A nanobody against a DUF4258 domain-containing protein from Paracoccus

The starting design was a nanobody (VHH) that lay against its target, a DUF4258 domain-containing protein from Paracoccus, mainly through CDR2 and the adjoining framework. Every structure and binding outcome described here was predicted by computation, and none was measured. Residues are numbered sequentially along each chain, without an antibody numbering scheme.

Target sequence: MKIVFDQDRPIVDAAEIAALLELDVSGFQDLMHSGKIRSIVERGEGEDEGKVRLTFQSPQWRVRLTCAPDGEVLTVTRAACSFP

Starting nanobody: QVQLVETGGGLVQPGGSLRLSCAASGFDISKANMGWARQVPGKGLEWVSYINEQYLTIYQDSVKGRFTISRDNAKSTVYLQMNSLKPEDTAVYYCATAGREGDDGGGGGSWGQGTQVTVSS

Folding the sequences together gives this model.
């Protein structure tokens, strides 16, 4: 899986992220519109310089993708969300 | 108090381009996720694109590669550059904020009035 960057700005396909969150496209659309999908971009420093981590969180899952500078996805992790 | 005003719609031929603008007021868009949705005739409202505060963008598959969302936080404005337009892109396009405090899937100030885009020869 590969993430496209446009001038250091990550571009993501909705269908790919929806699948990782176990949502169909319409379910993903509803959660995105209602503000229940969080998205976070983190940029690496030091030894991780050039890497980017993308986090997408729904009510059910948190998915993190760690990307190389060229957009290659190095790791994908998924954790169930819980309410403490 | 939150206000979103869409402009830039119009009639355009297939293969043409339009740039939509969304002027936001009443809140700080630099801390908000922004997006575009559209009402296609005969279908429900569907989102088109989102951009988060860190410039991550997400596109619906049918517009990826043709549409580009951007933001100018200094002008409190979000844009949608639409290229290679097709008749099936005909819709009313709405600017939206996503993710409000306490939001259950709706908000009175989350949508503008819309701007009509018609792609026809």
């Amino acid at each position: 899986m590969k993430i496209v960057f446009d001038q250091d700005r990550p571009i993501v396909d909705a269908a790919e992220i929806a699948a990782l969150l176990e949502l169909d496209v319409s379910g993903f659309q509803d959660l995105m519109h209602s503000g229940k999908i969080r998205s976070i971009v983190e940029r690496g420093e030091g030894e991780d310089e050039g890497k980017v981590r993308l986090t997408f969180q729904s009510p059910q899952w948190r998915v993190r993708l760690t990307c190389a500078p060229d957009g290659e996805v190095l790791t994908v992790t998924r954790a169930a969300c819980s309410f403490p | 108090q939150v206000q979103l005003v869409e402009t830039g719609g119009g009639l355009v031929q297939p293969g043409g381009s339009l740039r939509l603008s969304c002027a936001a007021s009443g809140f700080d868009i630099s801390k908000a996720n922004m997006g575009w949705a559209r009402q296609v005739p005969g279908k429900g409202l569907e989102w088109v694109s989102y951009i988060n505060e860190q410039y991550l963008t997400i596109y619906q598959d049918s517009v990826k590669g043709r549409f580009t969302i951007s933001r100018d936080n200094a002008k409190s404005t979000v844009y949608l550059q639409m290229n290679s337009l097709k008749p099936e892109d005909t819709a009313v396009y709405y600017c939206a904020t996503a993710g409000r405090e306490g939001d259950d899937g709706g908000g009175g100030g989350s949508w503008g009035q819309g701007t009509q885009v018609t792609v026809s020869s």

The binder's Thr57 and Tyr59 formed backbone hydrogen bonds along the target stretch from Pro10 to Ala14, much like neighboring strands in a sheet. Its Leu56 and Ile58 rested on hydrophobic target side chains, while its Trp47, Tyr50 and Trp111 met the helix bearing Gln29, Met32 and His33. Each mutant was compared with the parent, the best design up to that point.

The first mutant combined Tyr50→Lys, Leu56→Tyr and Gly99→Pro. Tyr50 had contacted the target's Met32 and the His33 backbone, Leu56 had nestled among its Pro10, Val41, Leu54 and Phe56, and Gly99 had grazed its Gly35. The mutant scored far below the parent and gave no reliable binding geometry. A charge beside methionine or a bulky phenol in the leucine's place could each have been responsible.

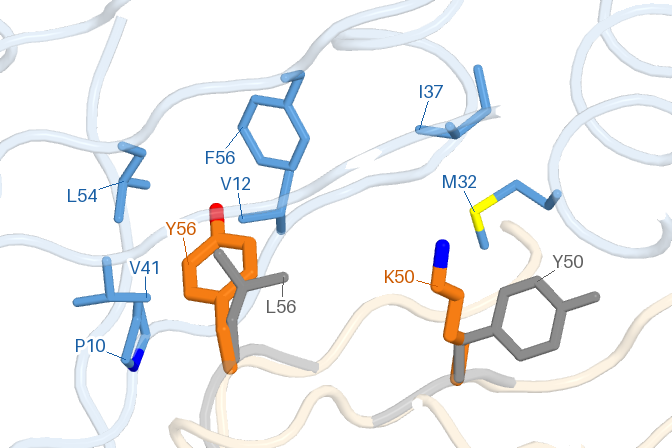
Leu56→Tyr and Tyr50→Lys overlaid on the parent's pose, with old side chains gray, new ones orange and target residues, including Met32, Val41 and Phe56, blue. The close-ups each come from a single predicted structure, whose polar contacts are dashed; the text goes by what most predictions agree on, which may be fewer bonds.

Leu56→Met was next paired with Tyr59→Leu, replacing that same leucine and a tyrosine that lay against the target's Ile11. This mutant outperformed the parent in silico and succeeded it. Met56 gained the target's Val12 but lost Leu54, and Leu59 preserved both the Ile11 contact and the backbone bonds. Aliphatic side chains apparently suited both sites, though their contributions could not be separated.

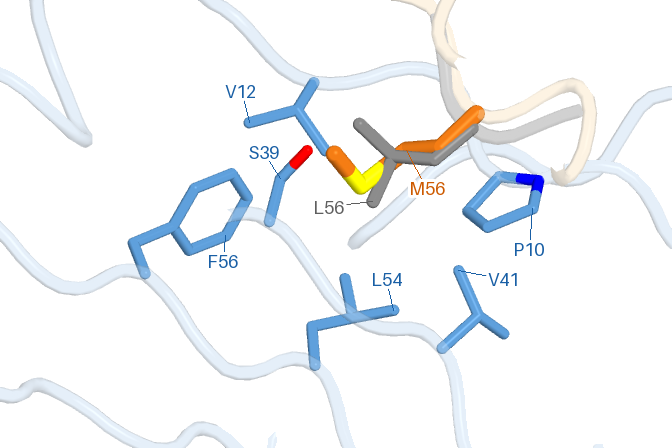
Leu56→Met among the target's Pro10, Val12, Val41, Leu54 and Phe56.

Met56→Gln, Ile58→Val and Leu59→Ala altered three residues that together covered the target's Pro10, Ile11, Val12, Ala14, Phe28, Met32, Val41 and Phe56. The result was a far poorer predicted binder, with no dependable pose. Shortening two side chains and making another polar probably removed too much hydrophobic surface.

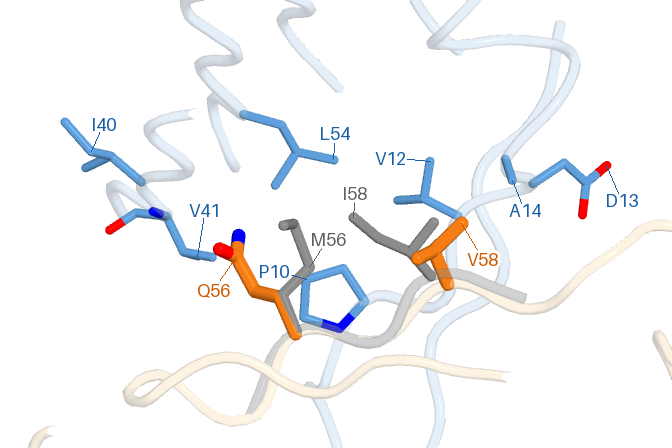
Ile58→Val and Met56→Gln overlaid on the parent's pose, near the target's Val12, Ala14 and Val41.

Another mutant carried Thr57→Tyr, Leu59→Asn and Asp104→Asn. Thr57 and Leu59 had supplied the backbone pairing, with Leu59 also against the target's Ile11, whereas Asp104 had no lasting contact. It ranked far lower and could not be placed with confidence. An amide would be a poor partner for Ile11, but the tyrosine may have contributed too.

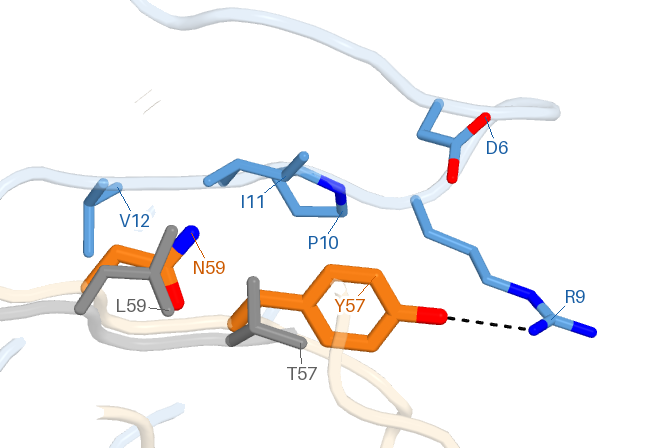
Thr57→Tyr and Leu59→Asn beside the target's Pro10, Ile11 and Val12.

Met56→Leu and Leu59→Ile revisited the hydrophobic cluster and the paired strand, together with Ala98→Met at a residue that skimmed the target's Met32, His33 and Gly35. The combination was computed to be favorable and became the parent. Leu56 regained the target's Leu54 while keeping Val12, Met98 reached its His33, and Thr57 now lay on its Ile11. Ile59 retained the earlier contacts, and its β-branched side chain may have steadied the extended backbone.

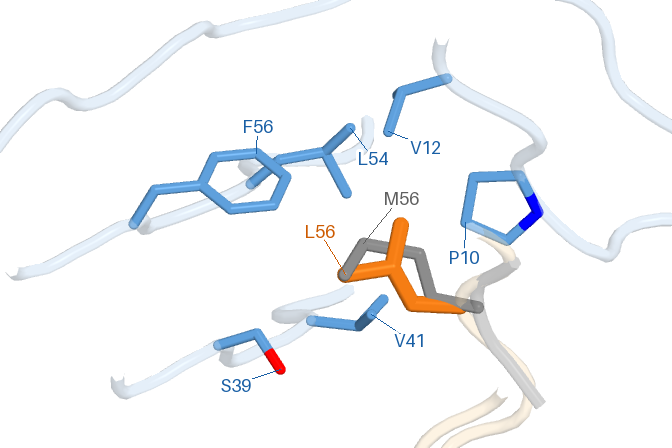
Met56→Leu with the target's Pro10, Val12, Val41, Leu54 and Phe56.

In CDR3, Arg100→Glu and Gly107→Asp replaced residues that only brushed the target, at Gly35 and at His33 and Ser34 respectively. The mutant ranked about level with the parent, which was retained. Both new side chains stayed at the margin, probably too exposed for their charge to matter.

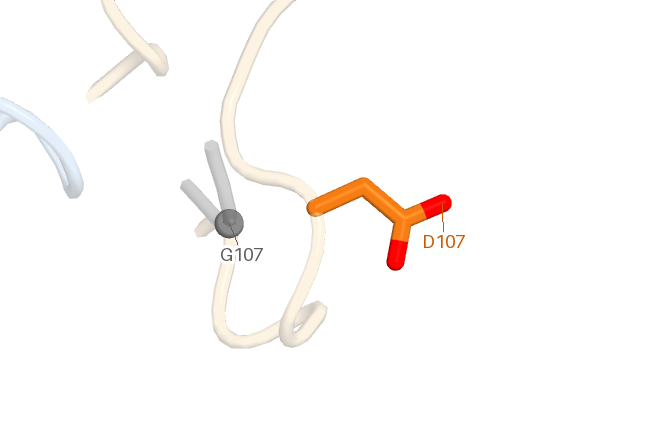
Gly107→Asp, with the parent overlaid on the new pose and no target residue near enough to draw.

Leu56→Gly, Thr57→Ser and Gly109→Asp changed the residue in the hydrophobic cluster, its neighbor against the target's Ile11, and a glycine just within reach of the target's His33. This mutant underperformed severely in silico, yielding no trustworthy complex. Glycine would have left the cluster uncovered, and serine lacked threonine's methyl group.

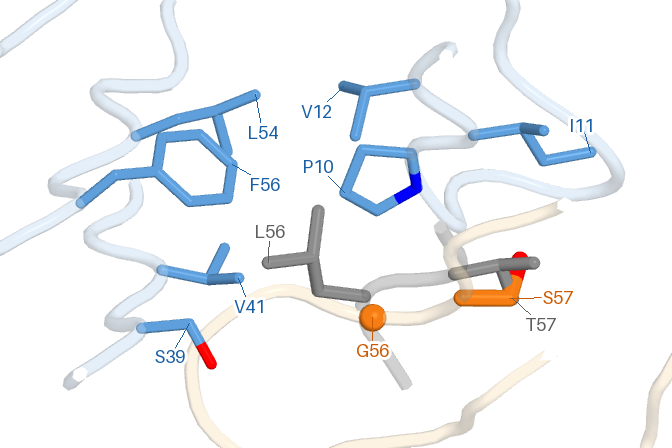
Leu56→Gly and Thr57→Ser overlaid on the parent's pose, facing the target's Ile11, Val41, Leu54 and Phe56.

Ile29→Phe, Glu53→Asn and Gly105→Asp involved one residue from each CDR, none in sustained contact with the target. The mutant scored above the parent, and all three substitutions were carried forward. The new residues made no steady contacts either, so the interface did not explain the gain; an effect on loop conformation was possible.

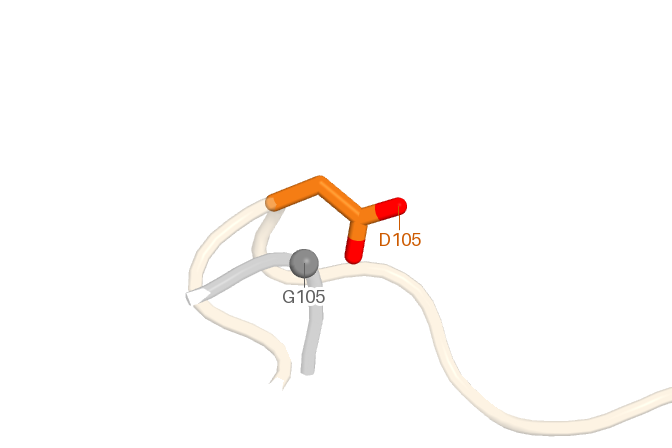
Gly105→Asp, with the parent overlaid on the new pose and no target residue in drawing range.

Leu56→Trp came with Thr57→Val, again at the residues touching the target's hydrophobic cluster and Ile11. The pair was computed to be strongly unfavorable, and no convincing pose emerged. Valine is nearly the shape of threonine, so the much larger indole was the likelier obstacle.

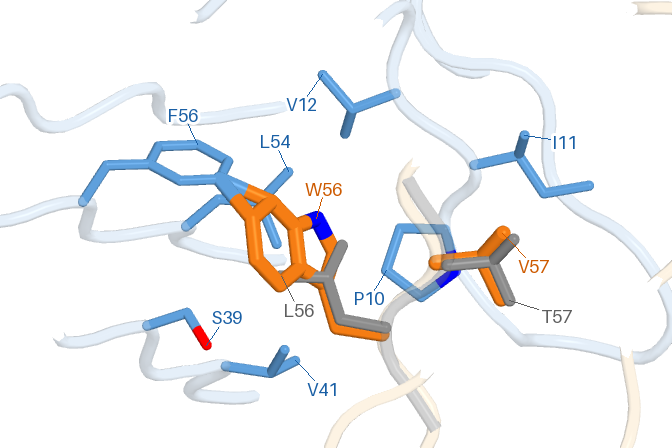
Leu56→Trp and Thr57→Val beside the target's Ile11, Val12, Val41 and Phe56.

Ile59→Tyr restored the starting residue at a position bonded to the backbone of the target's Val12 and Ala14, and Asp104→Phe changed a residue with no regular partner. The mutant ranked far lower than the parent. Tyr59 kept the backbone bonds and lay on the target's Ile11, and Phe104 reached its Gly35. Thr57, however, exchanged its Ile11 contact for a further hydrogen bond to the Pro10 backbone, suggesting that the ring had disturbed its neighbor's fit.

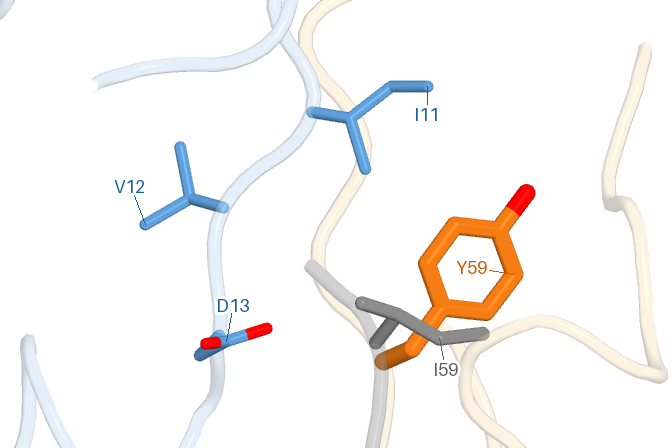
Ile59→Tyr alongside the target's Ile11, Val12 and Asp13.

Thr57→Arg, at the strand position touching the target's Ile11, was combined with Asp103→Glu and Gly108→Phe, both previously clear of the target. This was a poorer predicted binder than the parent. Yet Arg57 kept the old contacts, formed a salt bridge with the target's Asp6 and bonded to the backbone of Asp6 and Arg9, while Phe108 met its His33. The added contacts did not account for the decline, although ordering and desolvating an arginine can cost more than an exposed ion pair returns.

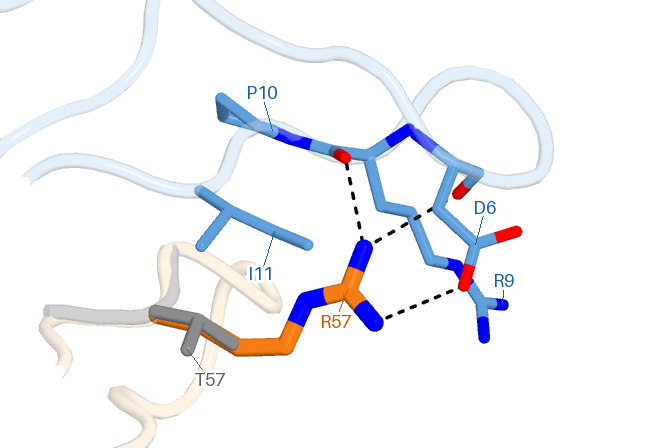
Thr57→Arg near the target's Asp6, Arg9, Pro10 and Ile11.

The next substitutions were Gln54→Ile, Ile58→Ala and Gly107→Ser. Gln54 had hydrogen-bonded to the backbone of the target's Val41, Ile58 had lain against its Ala14, Phe28, Met32 and Phe56, and Gly107 had skirted its Ser34. The mutant scored far below the parent, and its placement was uncertain. Isoleucine could not supply the amide's hydrogen bond, and alanine probably left a hydrophobic gap.

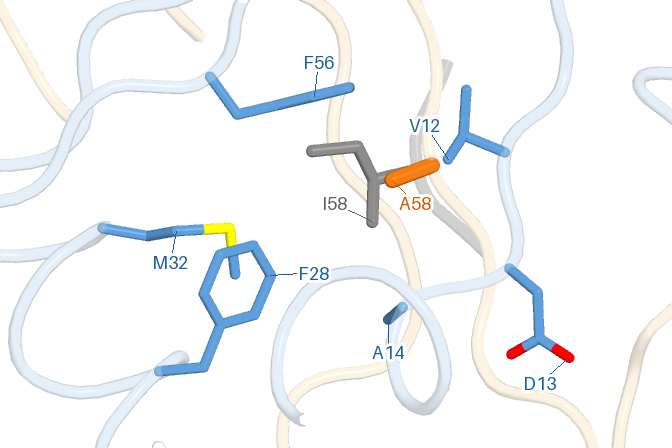
Ile58→Ala facing the target's Ala14, Phe28, Met32 and Phe56.

Ile59→Tyr was tried again in the paired strand, now with Asp105→Gly and Gly108→Glu at positions off the interface. The mutant underperformed by a wide margin in silico. Tyr59 touched the target's Ile11 but lost the backbone bond to Val12, and Thr57 again left Ile11. The recurrence pointed toward the tyrosine, although neither mutant isolated it.

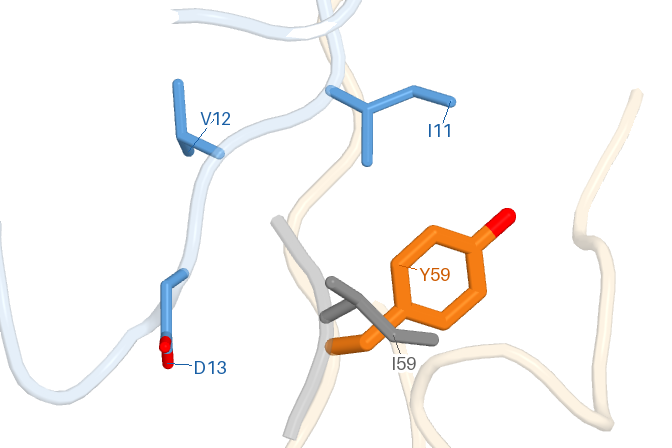
Ile59→Tyr beside the target's Ile11, Val12 and Asp13.

Ala32→Tyr and Gly108→Pro, at binder positions without stable contacts, accompanied Thr57→Val over the target's Ile11. This mutant ranked higher and became the parent. Val57 kept the backbone pairing and offered Ile11 a wholly nonpolar surface, which strengthened the case against tryptophan in the earlier pair. Tyr32 and Pro108 stayed off the target, but the binder's Gly107 gained a backbone bond with Ser34, perhaps because proline stiffened the loop. Its Trp47 also gained a hydrogen bond to the target's Gln29, and its Tyr50 settled against Ser39.

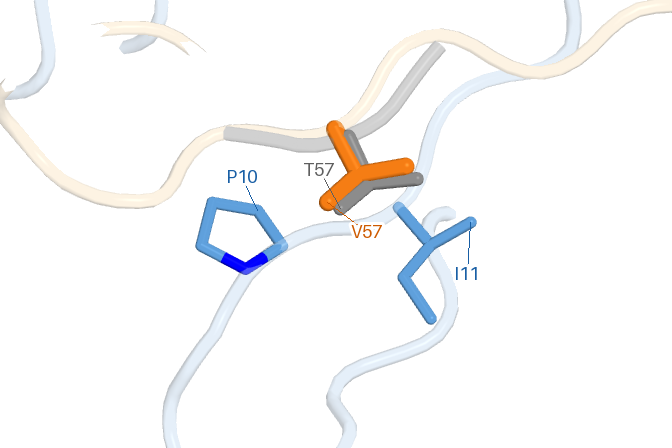
Thr57→Val next to the target's Pro10 and Ile11.

Tyr50→Asn, Asn52→Leu and Gly106→His followed. Tyr50 had rested on the target's Met32 and, like Asn52, hydrogen-bonded to its Ser39, while Gly106 had glanced off Ser34 and Gly35. The set was computed to be highly unfavorable. Asn50 scarcely reached the target, His106 remained peripheral, and Leu52 traded hydrogen bonds for contact with the target's Phe56. New polar contacts appeared elsewhere, but the binder's Trp47 lost Ala14, Phe28 and its bond to Gln29, suggesting that the interface had shifted.

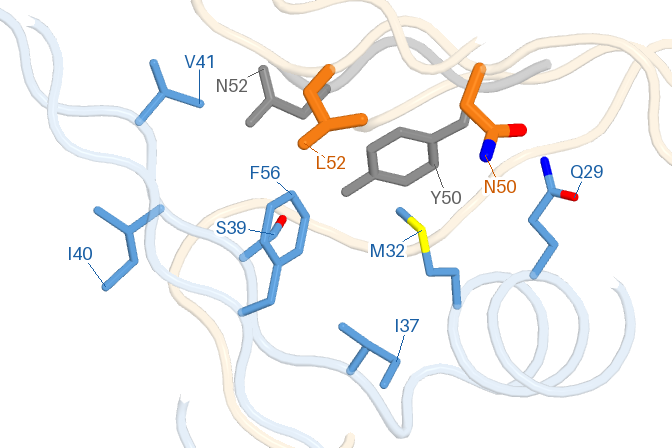
Asn52→Leu and Tyr50→Asn near the target's Met32, Ser39 and Phe56.

Tyr50→Arg and Val57→Leu changed the residues lying on the target's Met32 and Ser39 and on its Ile11, respectively. The mutant was a much poorer predicted binder. Arg50 still touched Met32 and bonded to Ser39, adding a bond to the target's Ile37 backbone, and Leu57 extended to its Arg9. The binder's Glu101 gained contacts, but its Gly107 lost the bond to Ser34. The contacts gave no clear explanation, though a flexible, charged chain may have replaced the ring poorly.

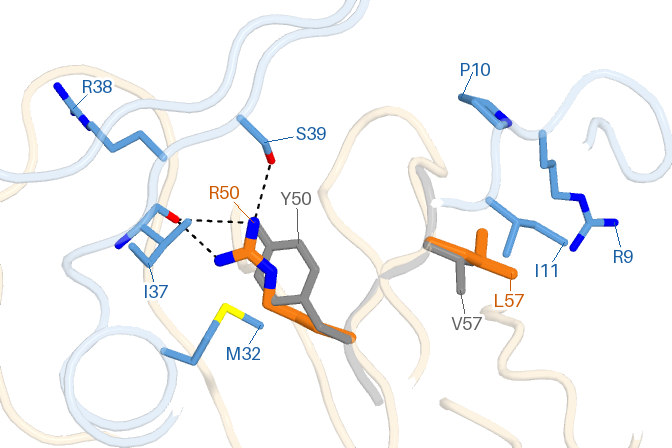
Val57→Leu and Tyr50→Arg with the target's Arg9, Ile11, Met32, Ile37 and Ser39.

Tyr50→Ser and Val57→Tyr altered the same two contact points. This mutant ranked far lower than the parent. Tyr57 preserved the backbone pairing and the contact with the target's Ile11, but Ser50 hardly reached Met32 and made no bond to Ser39, and the binder's Trp47 lost its bond to Gln29. Loss of the ring at position 50 was the more evident defect.

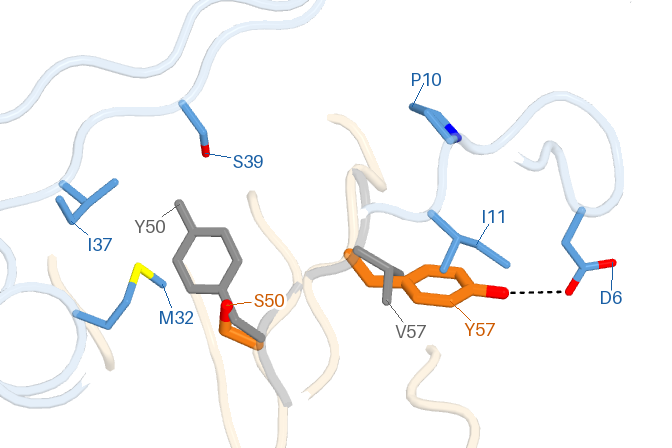
Val57→Tyr and Tyr50→Ser near the target's Pro10, Ile11, Met32 and Ser39.

The best design was therefore the parent that had acquired Ala32→Tyr, Thr57→Val and Gly108→Pro. It also carried Ile29→Phe, Glu53→Asn, Tyr59→Ile, Ala98→Met and Gly105→Asp, and it scored far above the start, with a confidently predicted interface.

Final nanobody: QVQLVETGGGLVQPGGSLRLSCAASGFDFSKYNMGWARQVPGKGLEWVSYINNQYLVIIQDSVKGRFTISRDNAKSTVYLQMNSLKPEDTAVYYCATMGREGDDDGGPGSWGQGTQVTVSS

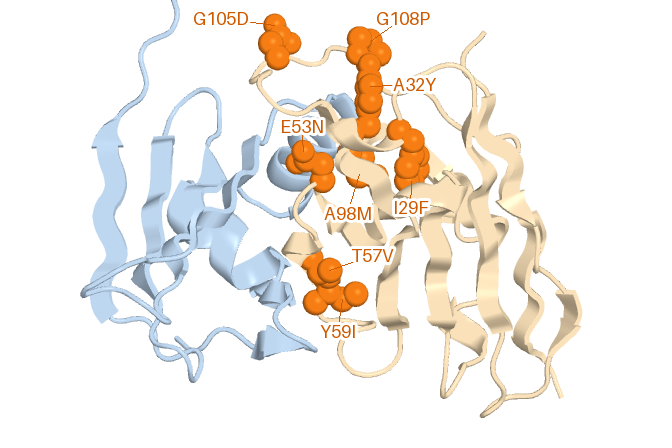
The final complex, with the target pale blue, the binder pale orange and side chains differing from the start as orange spheres.

Taken together, the predictions favored a binder strand paired with the backbone of the target's Pro10, Val12 and Ala14, with compact β-branched residues, Val57 and Ile59, along it. They favored a medium aliphatic residue at binder position 56, leucine or methionine, against the target's Val41 and Phe56, and isoleucine at 58 against its Ala14 and Phe28. The best design also kept Tyr50 on the target's Met32 and Ser39, the Asn52 and Gln54 amides bonded to its Ser39 and Val41, Trp47 on its helix, and a salt bridge from Lys64 to its Asp13.

The predictions disfavored mutants that replaced Tyr50, shortened Ile58, enlarged position 57, returned tyrosine to 59, or put an aromatic residue, glutamine or glycine at 56. Since substitutions always came in groups, these preferences remained inferences. Added charges and extra contacts brought no dependable predicted benefit, and the favored designs were those that kept the backbone pairing and closely fitted hydrophobic side chains intact.